The target was a UTRA domain-containing protein from an unclassified Mesorhizobium.

Target sequence: EPASRRVAEGLGLARGSHVIRLETRGEADGQPVSRATGWFDAARFAGIDAAMAETGSVTASFQRFGIGDYLRQSTVLSARHADAADLADLNLQPGAIVLVTVAVNVTPDGQPIQFAETRFPAERVELKISAL

Starting antibody Fv, numbered sequentially along each chain: VH: EVQLVESGGGLIQPGGSLRLSCAASGLTLEYHIISWVRQAPGKGLEWVSVIYSDGDTAYADSVKGRFTISRDNSKNTLYLQMNSLRAEDTAVYYCARIHPLKQSWGQGTLVTVSS VL: DIQMTQSPSSLSASVGDRVTITCQASQDIGDELNWYQQKPGKAPKLLIYDAIFLQTGVPSRFSGSGSGTDFTFTISSLQPEDIATYYCQQSGDEKLTFGQGTRLEIK

Co-folded model of the target and the binder:
């Protein structure tokens, strides 16, 4: 799919560059606790969707592309009211709040590999942010 | 700690050429969107050029055909080759890393085109 | 080419005032409009992206609104440190055109 401007900027690409979009789910006790969306440069990561289906892990999938380690560059946290997709995806009622994280994952030398957005149902999930 | 440091500005006569440099530390320029933006003394900001991670480039119409953006990945340095300079090219030239979470800007380097 | 017309070109206000700056695009750019602050002698700083979202670390007194061709930047309660020139910038194409700027002074 064509990349949005912010996805393209995070990956160092021109807007509209082709990216692969992957969605993953987190559950606890039969309840959805997260929905994550990742975008990857399609030229560089061709076949990452198949690797994800086989391994079940973004980390393991990256190893097939020669990426053994990666870091989260930084994370932006926000909150919003759930939209229709959030209600279905996270099993929520109208008026519920979702927490959203946005981050760019990078190799240790700083090369962007993934633009990531994760939605969490605020009523079921707390996000702990610790300062040292 | 991302740092971008511009250099190569100076006084040049109309029709002359200059090459600006932007040296980066704390990031690998090859992986990012890097732009040149200029500002004439007492005037507003004007976008000049961009280079993407894959090497694609774009230019403002006012500089197209005269300016060339390039990158030397082995030196982690961005360049702006400015040819056929005109008085209206007089400005402070900034390099900037464009990123959805944080932008980084250099301090600028002054180019003066005057007879 | 997308042109950006910003108004006013300068304005003077008192601490605590609500300040409004507008920006008009020559064609529909959706929400792809950024706002920058530039203090004298310094590089520009991104305040607002995609018309309404505050960049990390930007005080909540700054806000943006609008879509399509008409956009508004607001400082809800002006502070002394907000003396600067403010620019809108379209991001609807790769050319990233800036408005001409609004110089804000404190009375």
């Amino acid at each position: 799919e064509p990349a949005s401007r912010r996805v393209a900027e995070g990956l160092g690409l021109a807007r509209g560059s082709h990216v692969i979009r992957l969605e993953t789910r987190g559950e606890a006790d039969g309840q959805p606790v997260s929905r994550a969306t990742g975008w990857f440069d399609a030229a560089r990561f061709a076949g990452i969707d198949a690797a994800m289906a086989e391994t079940g892990s973004v980390t393991a999938s990256f190893q097939r592309f020669g990426i053994g380690d990666y870091l989260r560059q930084s994370t932006v946290l926000s909150a919003r009211h759930a939209d229709a997709a959030d209600l279905a995806d996270l099993n929520l009622q109208p008026g519920a709040i979702v927490l959203v994280t946005v981050a760019v994952n990078v190799t240790p030398d700083g090369q962007p590999i993934q633009f990531a957005e994760t939605r969490f149902p605020a009523e079921r999930v707390e996000l702990k942010i610790s300062a040292l | 700690e991302v740092q971008l440091v511009e250099s190569g500005g100076g006084l040049i006569q109309p029709g002359g050429s200059l090459r600006l440099s932007c040296a980066a530390s704390g990031l690998t320029l090859e992986y990012h969107i890097i732009s040149w933006v200029r500002q004439a003394p007492g005037k507003g900001l004007e976008w000049v050029s961009v280079i993407y991670s894959d090497g694609d480039t774009a230019y403002a119409d006012s500089v197209k055909g005269r300016f060339t953006i390039s990158r030397d990945n082995s030196k982690n340095t961005l360049y702006l080759q400015m040819n056929s300079l005109r008085a209206e090219d007089t400005a402070v030239y900034y390099c900037a890393r464009i990123h959805p979470l944080k932008q980084s800007w250099g301090q600028g380097t002054l180019v003066t085109v005057s007879s | 080419d997308i042109q950006m017309t910003q108004s006013p070109s300068s304005l003077s206000a008192s601490v605590g005032d609500r300040v409004t700056i507008t920006c008009q695009a020559s064609q529909d750019i959706g929400d792809e409009l950024n706002w920058y602050q530039q203090k004298p002698g310094k590089a520009p700083k991104l305040l607002i992206y995609d018309a309404i979202f505050l960049q990390t670390g930007v005080p909540s007194r700054f806000s943006g609104s609008g879509s399509g061709t008409d956009f508004t930047f607001t400082i809800s309660s002006l502070q002394p440190e907000d003396i600067a020139t403010y620019y809108c910038q379209q991001s609807g194409d790769e050319k990233l055109t800036f408005g001409q700027g609004t110089r804000l002074e404190i009375k």

Every structure and binding effect here was predicted by computer, and none was measured in a laboratory.

## Design 1

The binder with heavy L101F and light Y49K was predicted to outbind the starting design by a wide margin, and became the current lead. In CDR-H3, leucine had touched target V76, whereas phenylalanine also covered target V102, A103 and V104, a hydrophobic strand surface suited to a broad ring. The framework lysine formed a new salt bridge with target E9, although it sat near the positive target R5. Either mutation could have helped.

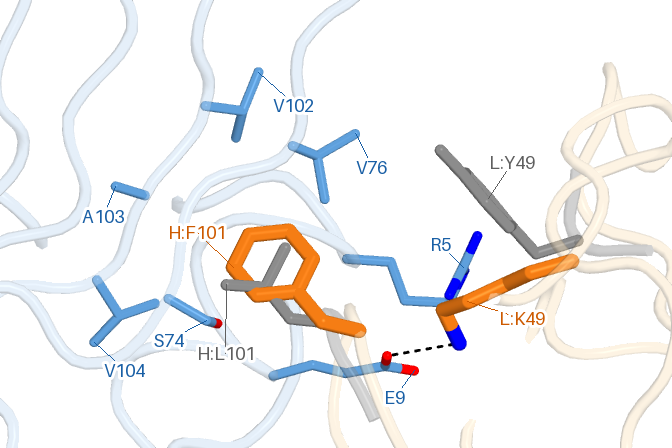
Heavy L101F and light Y49K, with old side chains gray, new ones orange, and target residues including E9 and V76 blue. Only one of the repeated predictions is pictured each time, with dashes for its possible hydrogen bonds; a bond that most other predictions lack is treated as absent in the text.

## Design 2

In our computational screen, heavy Y31W, I33T, Y52E and F101L together were predicted to weaken binding sharply. No reliable pose emerged, so we could only consider what had been replaced: heavy Y31 against the target's D109–P112 loop, heavy I33 against target E9 and G12, heavy Y52 against target L13 and A14, and the new phenylalanine.

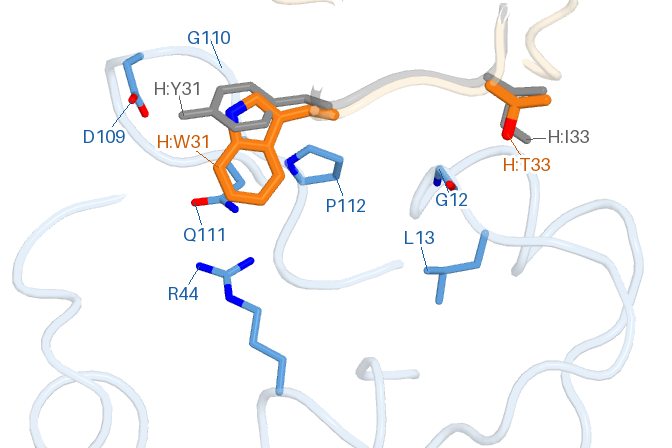
Heavy Y31W and I33T, overlaid on the earlier pose near target G12 and D109–P112.

## Design 3

The computed verdict on heavy Y31S, I33W, Y52L and F101R was greatly reduced binding. The same positions had changed, and again the binder could not be placed with confidence. Arginine seemed a poor partner for the target's valine-rich patch, but we could not single it out.

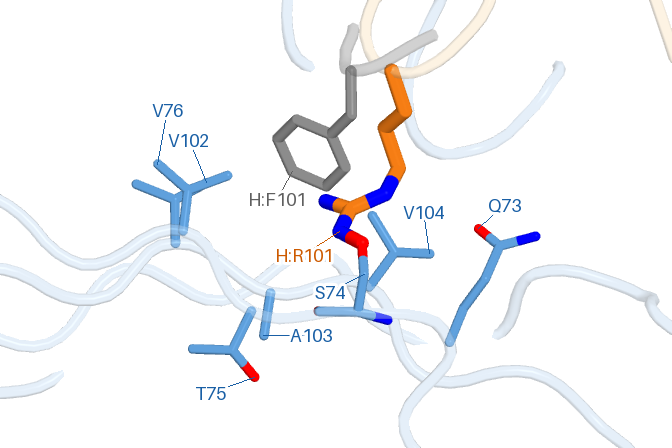
Heavy F101R beside target V76 and V102–V104.

## Design 4

Versus the current lead, the variant with heavy Y31H and light D93Y was predicted to be much the weaker binder. Its pose was uncertain. Light D93 had made no steady contact, so I suspected the loss of heavy Y31, which had hydrogen-bonded to target D109, though new bulk in CDR-L3 might also have interfered.

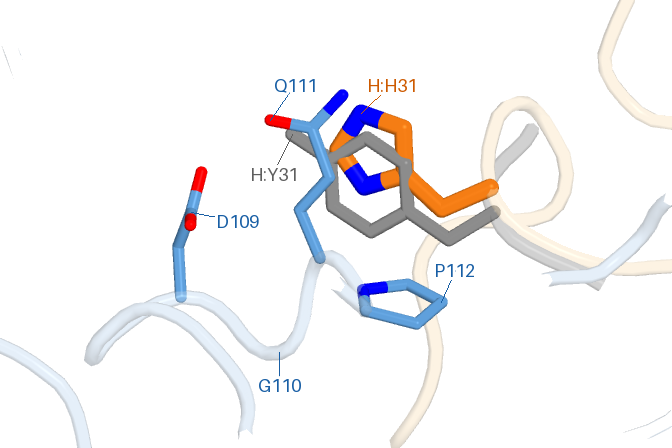
Heavy Y31H, overlaid on the earlier pose beside target D109–P112.

## Design 5

The binder with heavy Y52Q and light S91Y badly underperformed the current lead in the predictions. Glutamine removed the ring that had rested on target L13 and A14, while tyrosine added bulk where the light S91 backbone had bonded to target R15. Without a trustworthy pose, both explanations remained guesses.

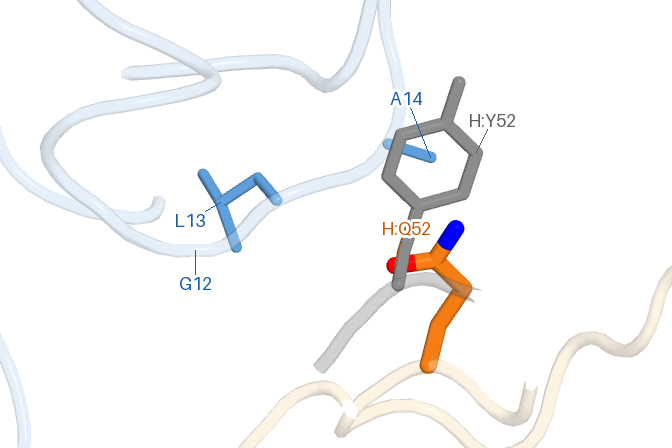
Heavy Y52Q beside target G12, L13 and A14.

## Design 6

In our screen, heavy D54K with light S91T and K95P was predicted to strengthen binding, and this became the current lead. Heavy D54, in CDR-H2, had lacked a steady partner; lysine lay against target L13 and formed a salt bridge with target D41. Reversing the charge near an acid plausibly helped, though it was never tested alone. Light T91 traded a backbone hydrogen bond to target R15 for contact with target R5, and light position 95 made no lasting contact either way.

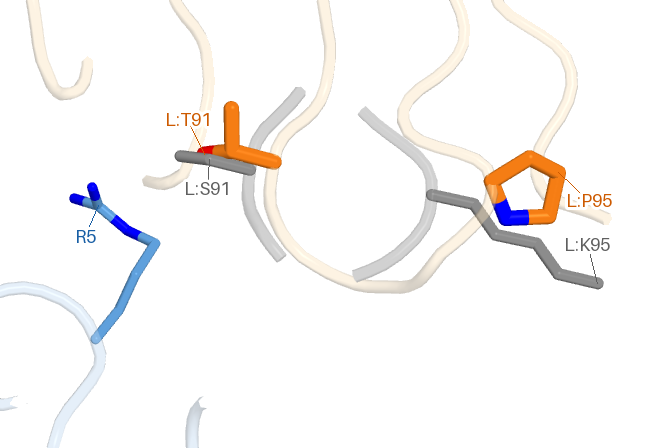
Light S91T and K95P with target R5.

## Design 7

The predicted verdict on light E32D and L96R was essentially unchanged binding. The shorter acid in CDR-L1 kept its salt bridges to target R5 and R15 and nestled against that R5. Arginine reached target E9, where leucine had made no steady contact. Why no gain? Perhaps because light K49 already paired with that glutamate. The lead stayed.

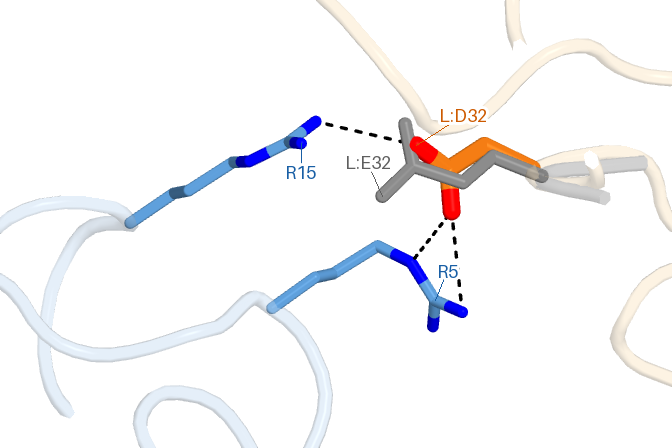
Light E32D with target R5 and R15.

## Design 8

Versus the current lead, the heavy Y52R and F101M variant was modelled as the weaker binder. Arginine kept target A14 but lost L13. Methionine covered the same patch as phenylalanine and added target S74, while heavy T28 gained a hydrogen bond to the target D109 backbone. Flexible chains may have been poor substitutes for rigid rings, despite the added contacts.

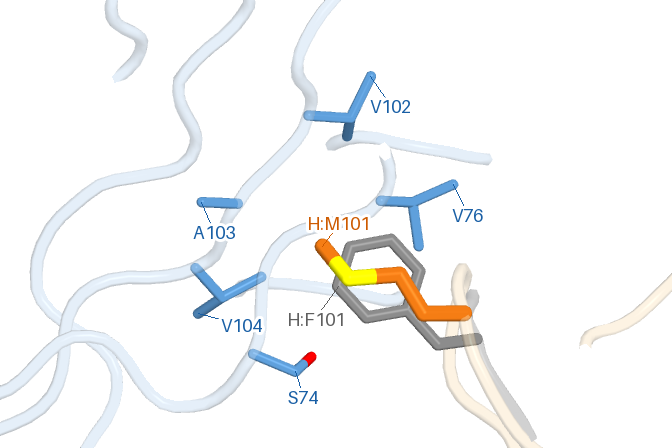
Heavy F101M with target S74, V76 and V102–V104.

## Design 9

The binder with heavy I33Y and S53T was predicted to fall far short of the current lead. Threonine preserved serine's contacts with target G12, including the hydrogen bond between backbones. Tyrosine stayed against target E9 and bonded to target R5, but lost isoleucine's contact with target G12. A poorly fitting ring seemed the likelier cause, though threonine was not cleared.

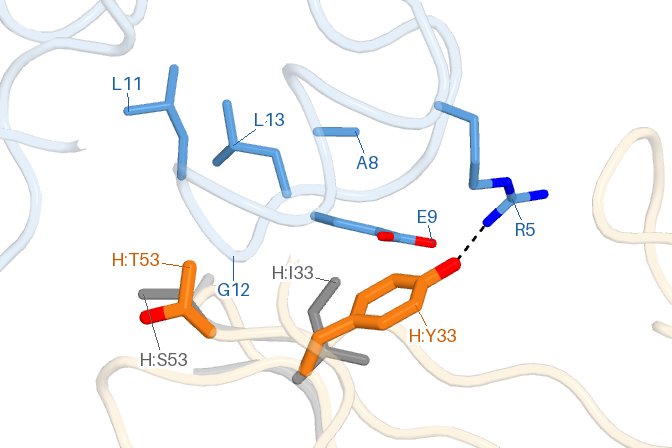
Heavy I33Y and S53T near target R5, E9 and G12.

## Design 10

In our screen, light E32D, D93S and L96R were predicted to leave binding about the same, and were not adopted. The contacts of light D32 and R96 repeated those in design 7. The only addition was at light position 93, where neither aspartate nor serine engaged the target steadily, so that swap appeared neutral.

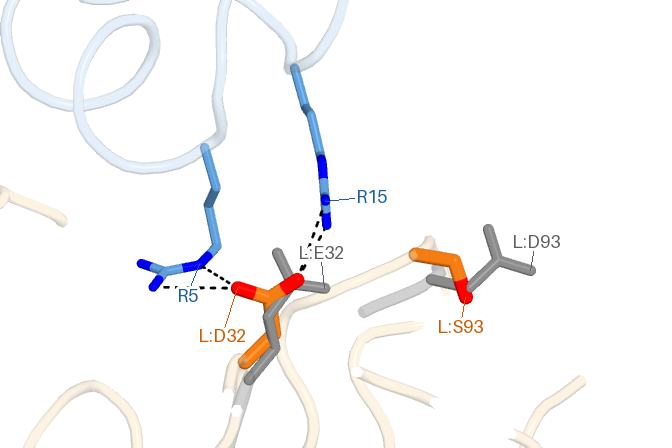
Light E32D and D93S with target R5 and R15.

## Design 11

The computed verdict on heavy Y52F and S53E was reduced binding. Phenylalanine still lay on target L13 and A14. Glutamate kept the contacts with target G12 and added a hydrogen bond to target Q111, and heavy T28 bonded to the target D109 backbone. These contacts did not explain the decline.

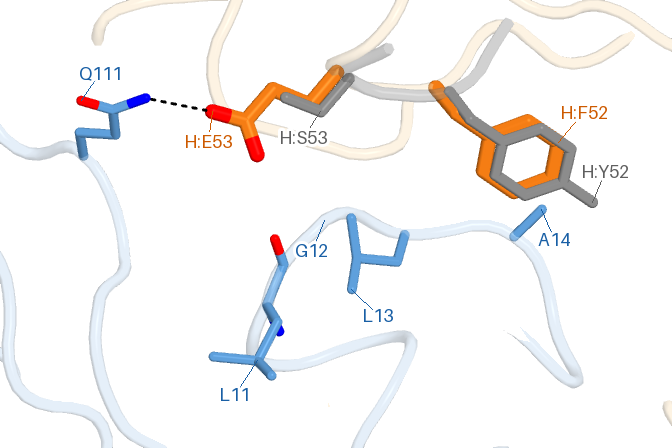
Heavy Y52F and S53E near target G12–A14 and Q111.

## Design 12

Versus the current lead, the variant with heavy T28I and light E32D, K49Y and L96R was predicted to be the stronger binder, and replaced it. In CDR-H1, isoleucine settled against target D109, which threonine had only grazed. Light R96 took over the salt bridge to target E9, while the restored light Y49 merely brushed target V76. Light D32 paired with target R5 but no longer R15, and heavy F101 lost target V104.

Remember that light E32D and L96R had been neutral as a pair. The gain therefore seemed to need the isoleucine, the removal of lysine's positive charge near target R5, or both.

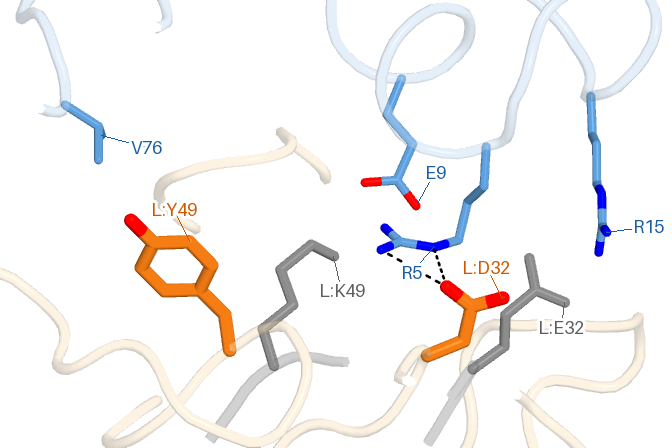
Light E32D and K49Y with target R5, E9, R15 and V76.

## Design 13

The binder with heavy I28L, Y52G and K54R underperformed the current lead in the predictions. Leucine scarcely reached target D109, and glycine gave up the ring over target L13 and A14. Arginine kept the bridge to target D41 but lost L13. Heavy D56 picked up target A14, and heavy S53 exchanged packing for a further hydrogen bond at target G12, apparently too little compensation.

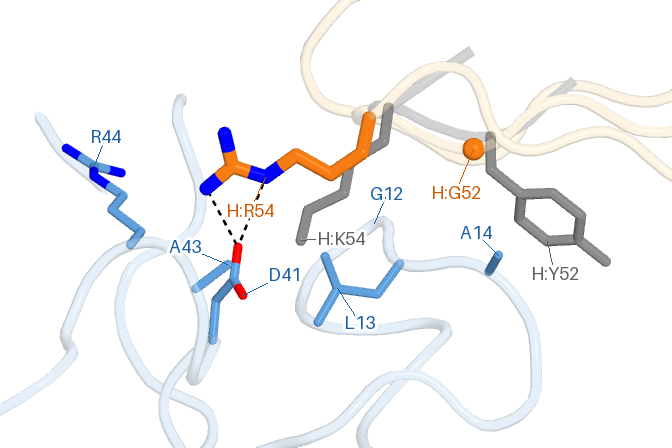
Heavy K54R and Y52G near target L13, A14 and D41.

## Design 14

In our screen, heavy Y31W with light D50L, F53N and T91I was predicted to weaken binding. Tryptophan stayed on target G110–P112 but lost D109, hydrogen bond included. In CDR-L2, leucine touched target R5 and R6 without aspartate's salt bridges, and light D32 lost its bridge too. Light position 53 remained unengaged. New contacts, including light I91 against target R5, apparently could not replace those polar pairings.

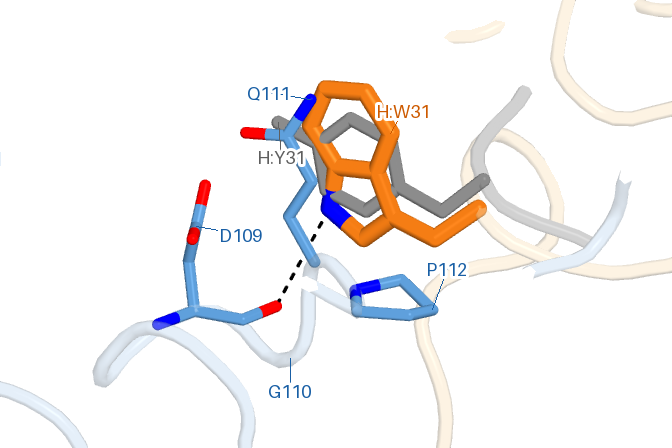
Heavy Y31W beside target D109–P112.

## Design 15

The predicted verdict on heavy H32F, K54G and P100F with light R96Y was greatly reduced binding. Heavy F32 stayed peripheral, and heavy F100 kept proline's contacts with target G10 and F115 while reaching R6 and V102. But glycine and tyrosine abandoned the salt bridges to target D41 and E9, and heavy I98 lost target E9. Those losses may have outweighed the larger ring's reach.

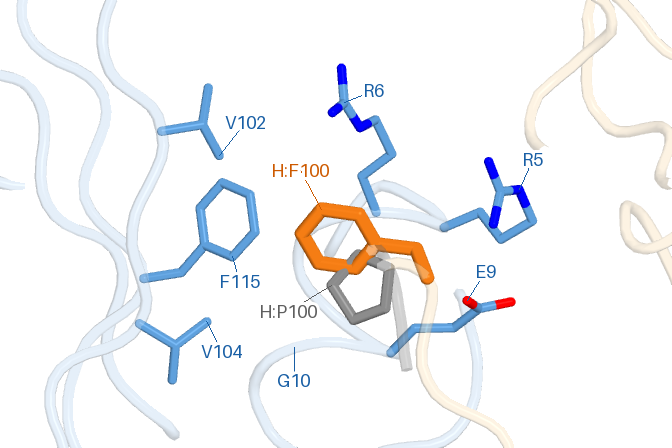
Heavy P100F near target R6, E9, G10, V102 and F115.

## Design 16

Versus the current lead, the variant with heavy I28N and light D32Q and D50Y was modelled as by far the weaker binder. Asparagine hardly met target D109. Glutamine still touched target R5, and tyrosine target R6, but their salt bridges were gone, and light R96 now sat near the like charge of target R5. As in design 14, the target's arginines seemed to need acidic partners.

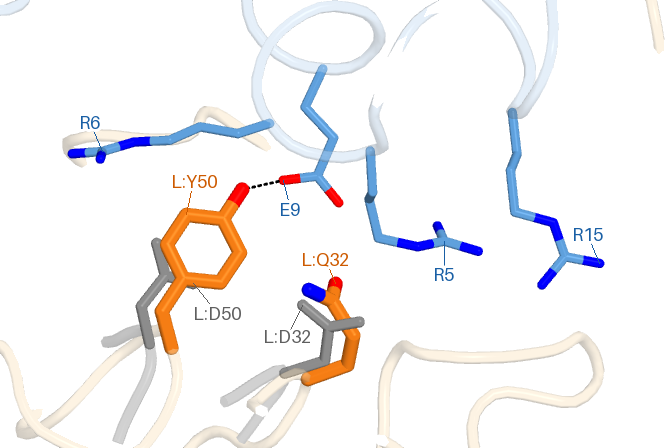
Light D50Y and D32Q with target R5, R6, E9 and R15.

## Design 17

The binder with light F53L, T91S and G92I roughly matched the current lead in predicted binding, and was not kept. Light position 53 still had no steady partner, and light position 91 still only skimmed target R5. Light I92 preserved the hydrogen bond to target R15, presumably because it came from the backbone.

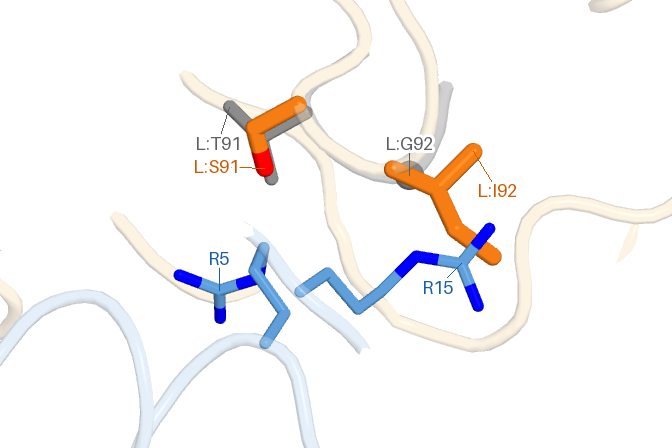
Light G92I and T91S with target R5 and R15.

## What the predictions favored

Design 12 was the best overall, predicted to bind far better than the start, with moderate confidence in its modelled interface. It carried heavy T28I, D54K and L101F, and light E32D, S91T, K95P and L96R.

Final sequence: VH: EVQLVESGGGLIQPGGSLRLSCAASGLILEYHIISWVRQAPGKGLEWVSVIYSKGDTAYADSVKGRFTISRDNSKNTLYLQMNSLRAEDTAVYYCARIHPFKQSWGQGTLVTVSS VL: DIQMTQSPSSLSASVGDRVTITCQASQDIGDDLNWYQQKPGKAPKLLIYDAIFLQTGVPSRFSGSGSGTDFTFTISSLQPEDIATYYCQQTGDEPRTFGQGTRLEIK

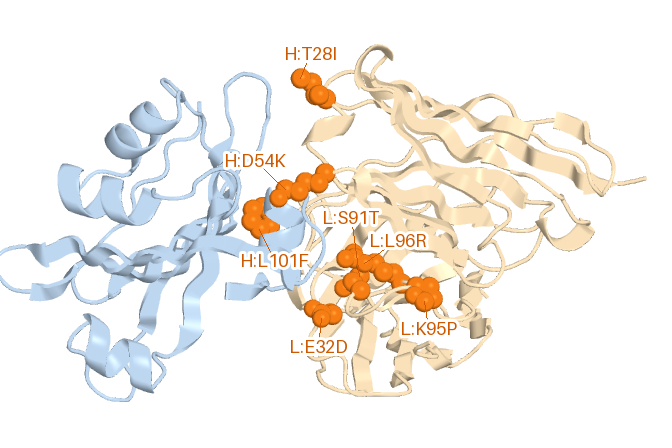
The final complex, with the target pale blue, the binder pale orange, and side chains differing from the start as orange spheres.

So what did this target want? Since mutations always came in groups, the answer was an inference. The predictions favored aromatic rings at heavy F101 for the hydrophobic strands, heavy Y31 for the target's D109 loop, and heavy Y52 for target L13 and A14. They favored aliphatic side chains at heavy I28 and I33, and a small serine at heavy position 53. They also favored complementary charges: light D32 and D50 facing target R5 and R6, heavy K54 facing target D41, and light R96 facing target E9.

Light positions 53, 91, 92 and 93 tolerated some substitutions. The changes to avoid were replacing those aromatic rings, enlarging the residues beside target G12, and trading salt bridges for uncharged bulk.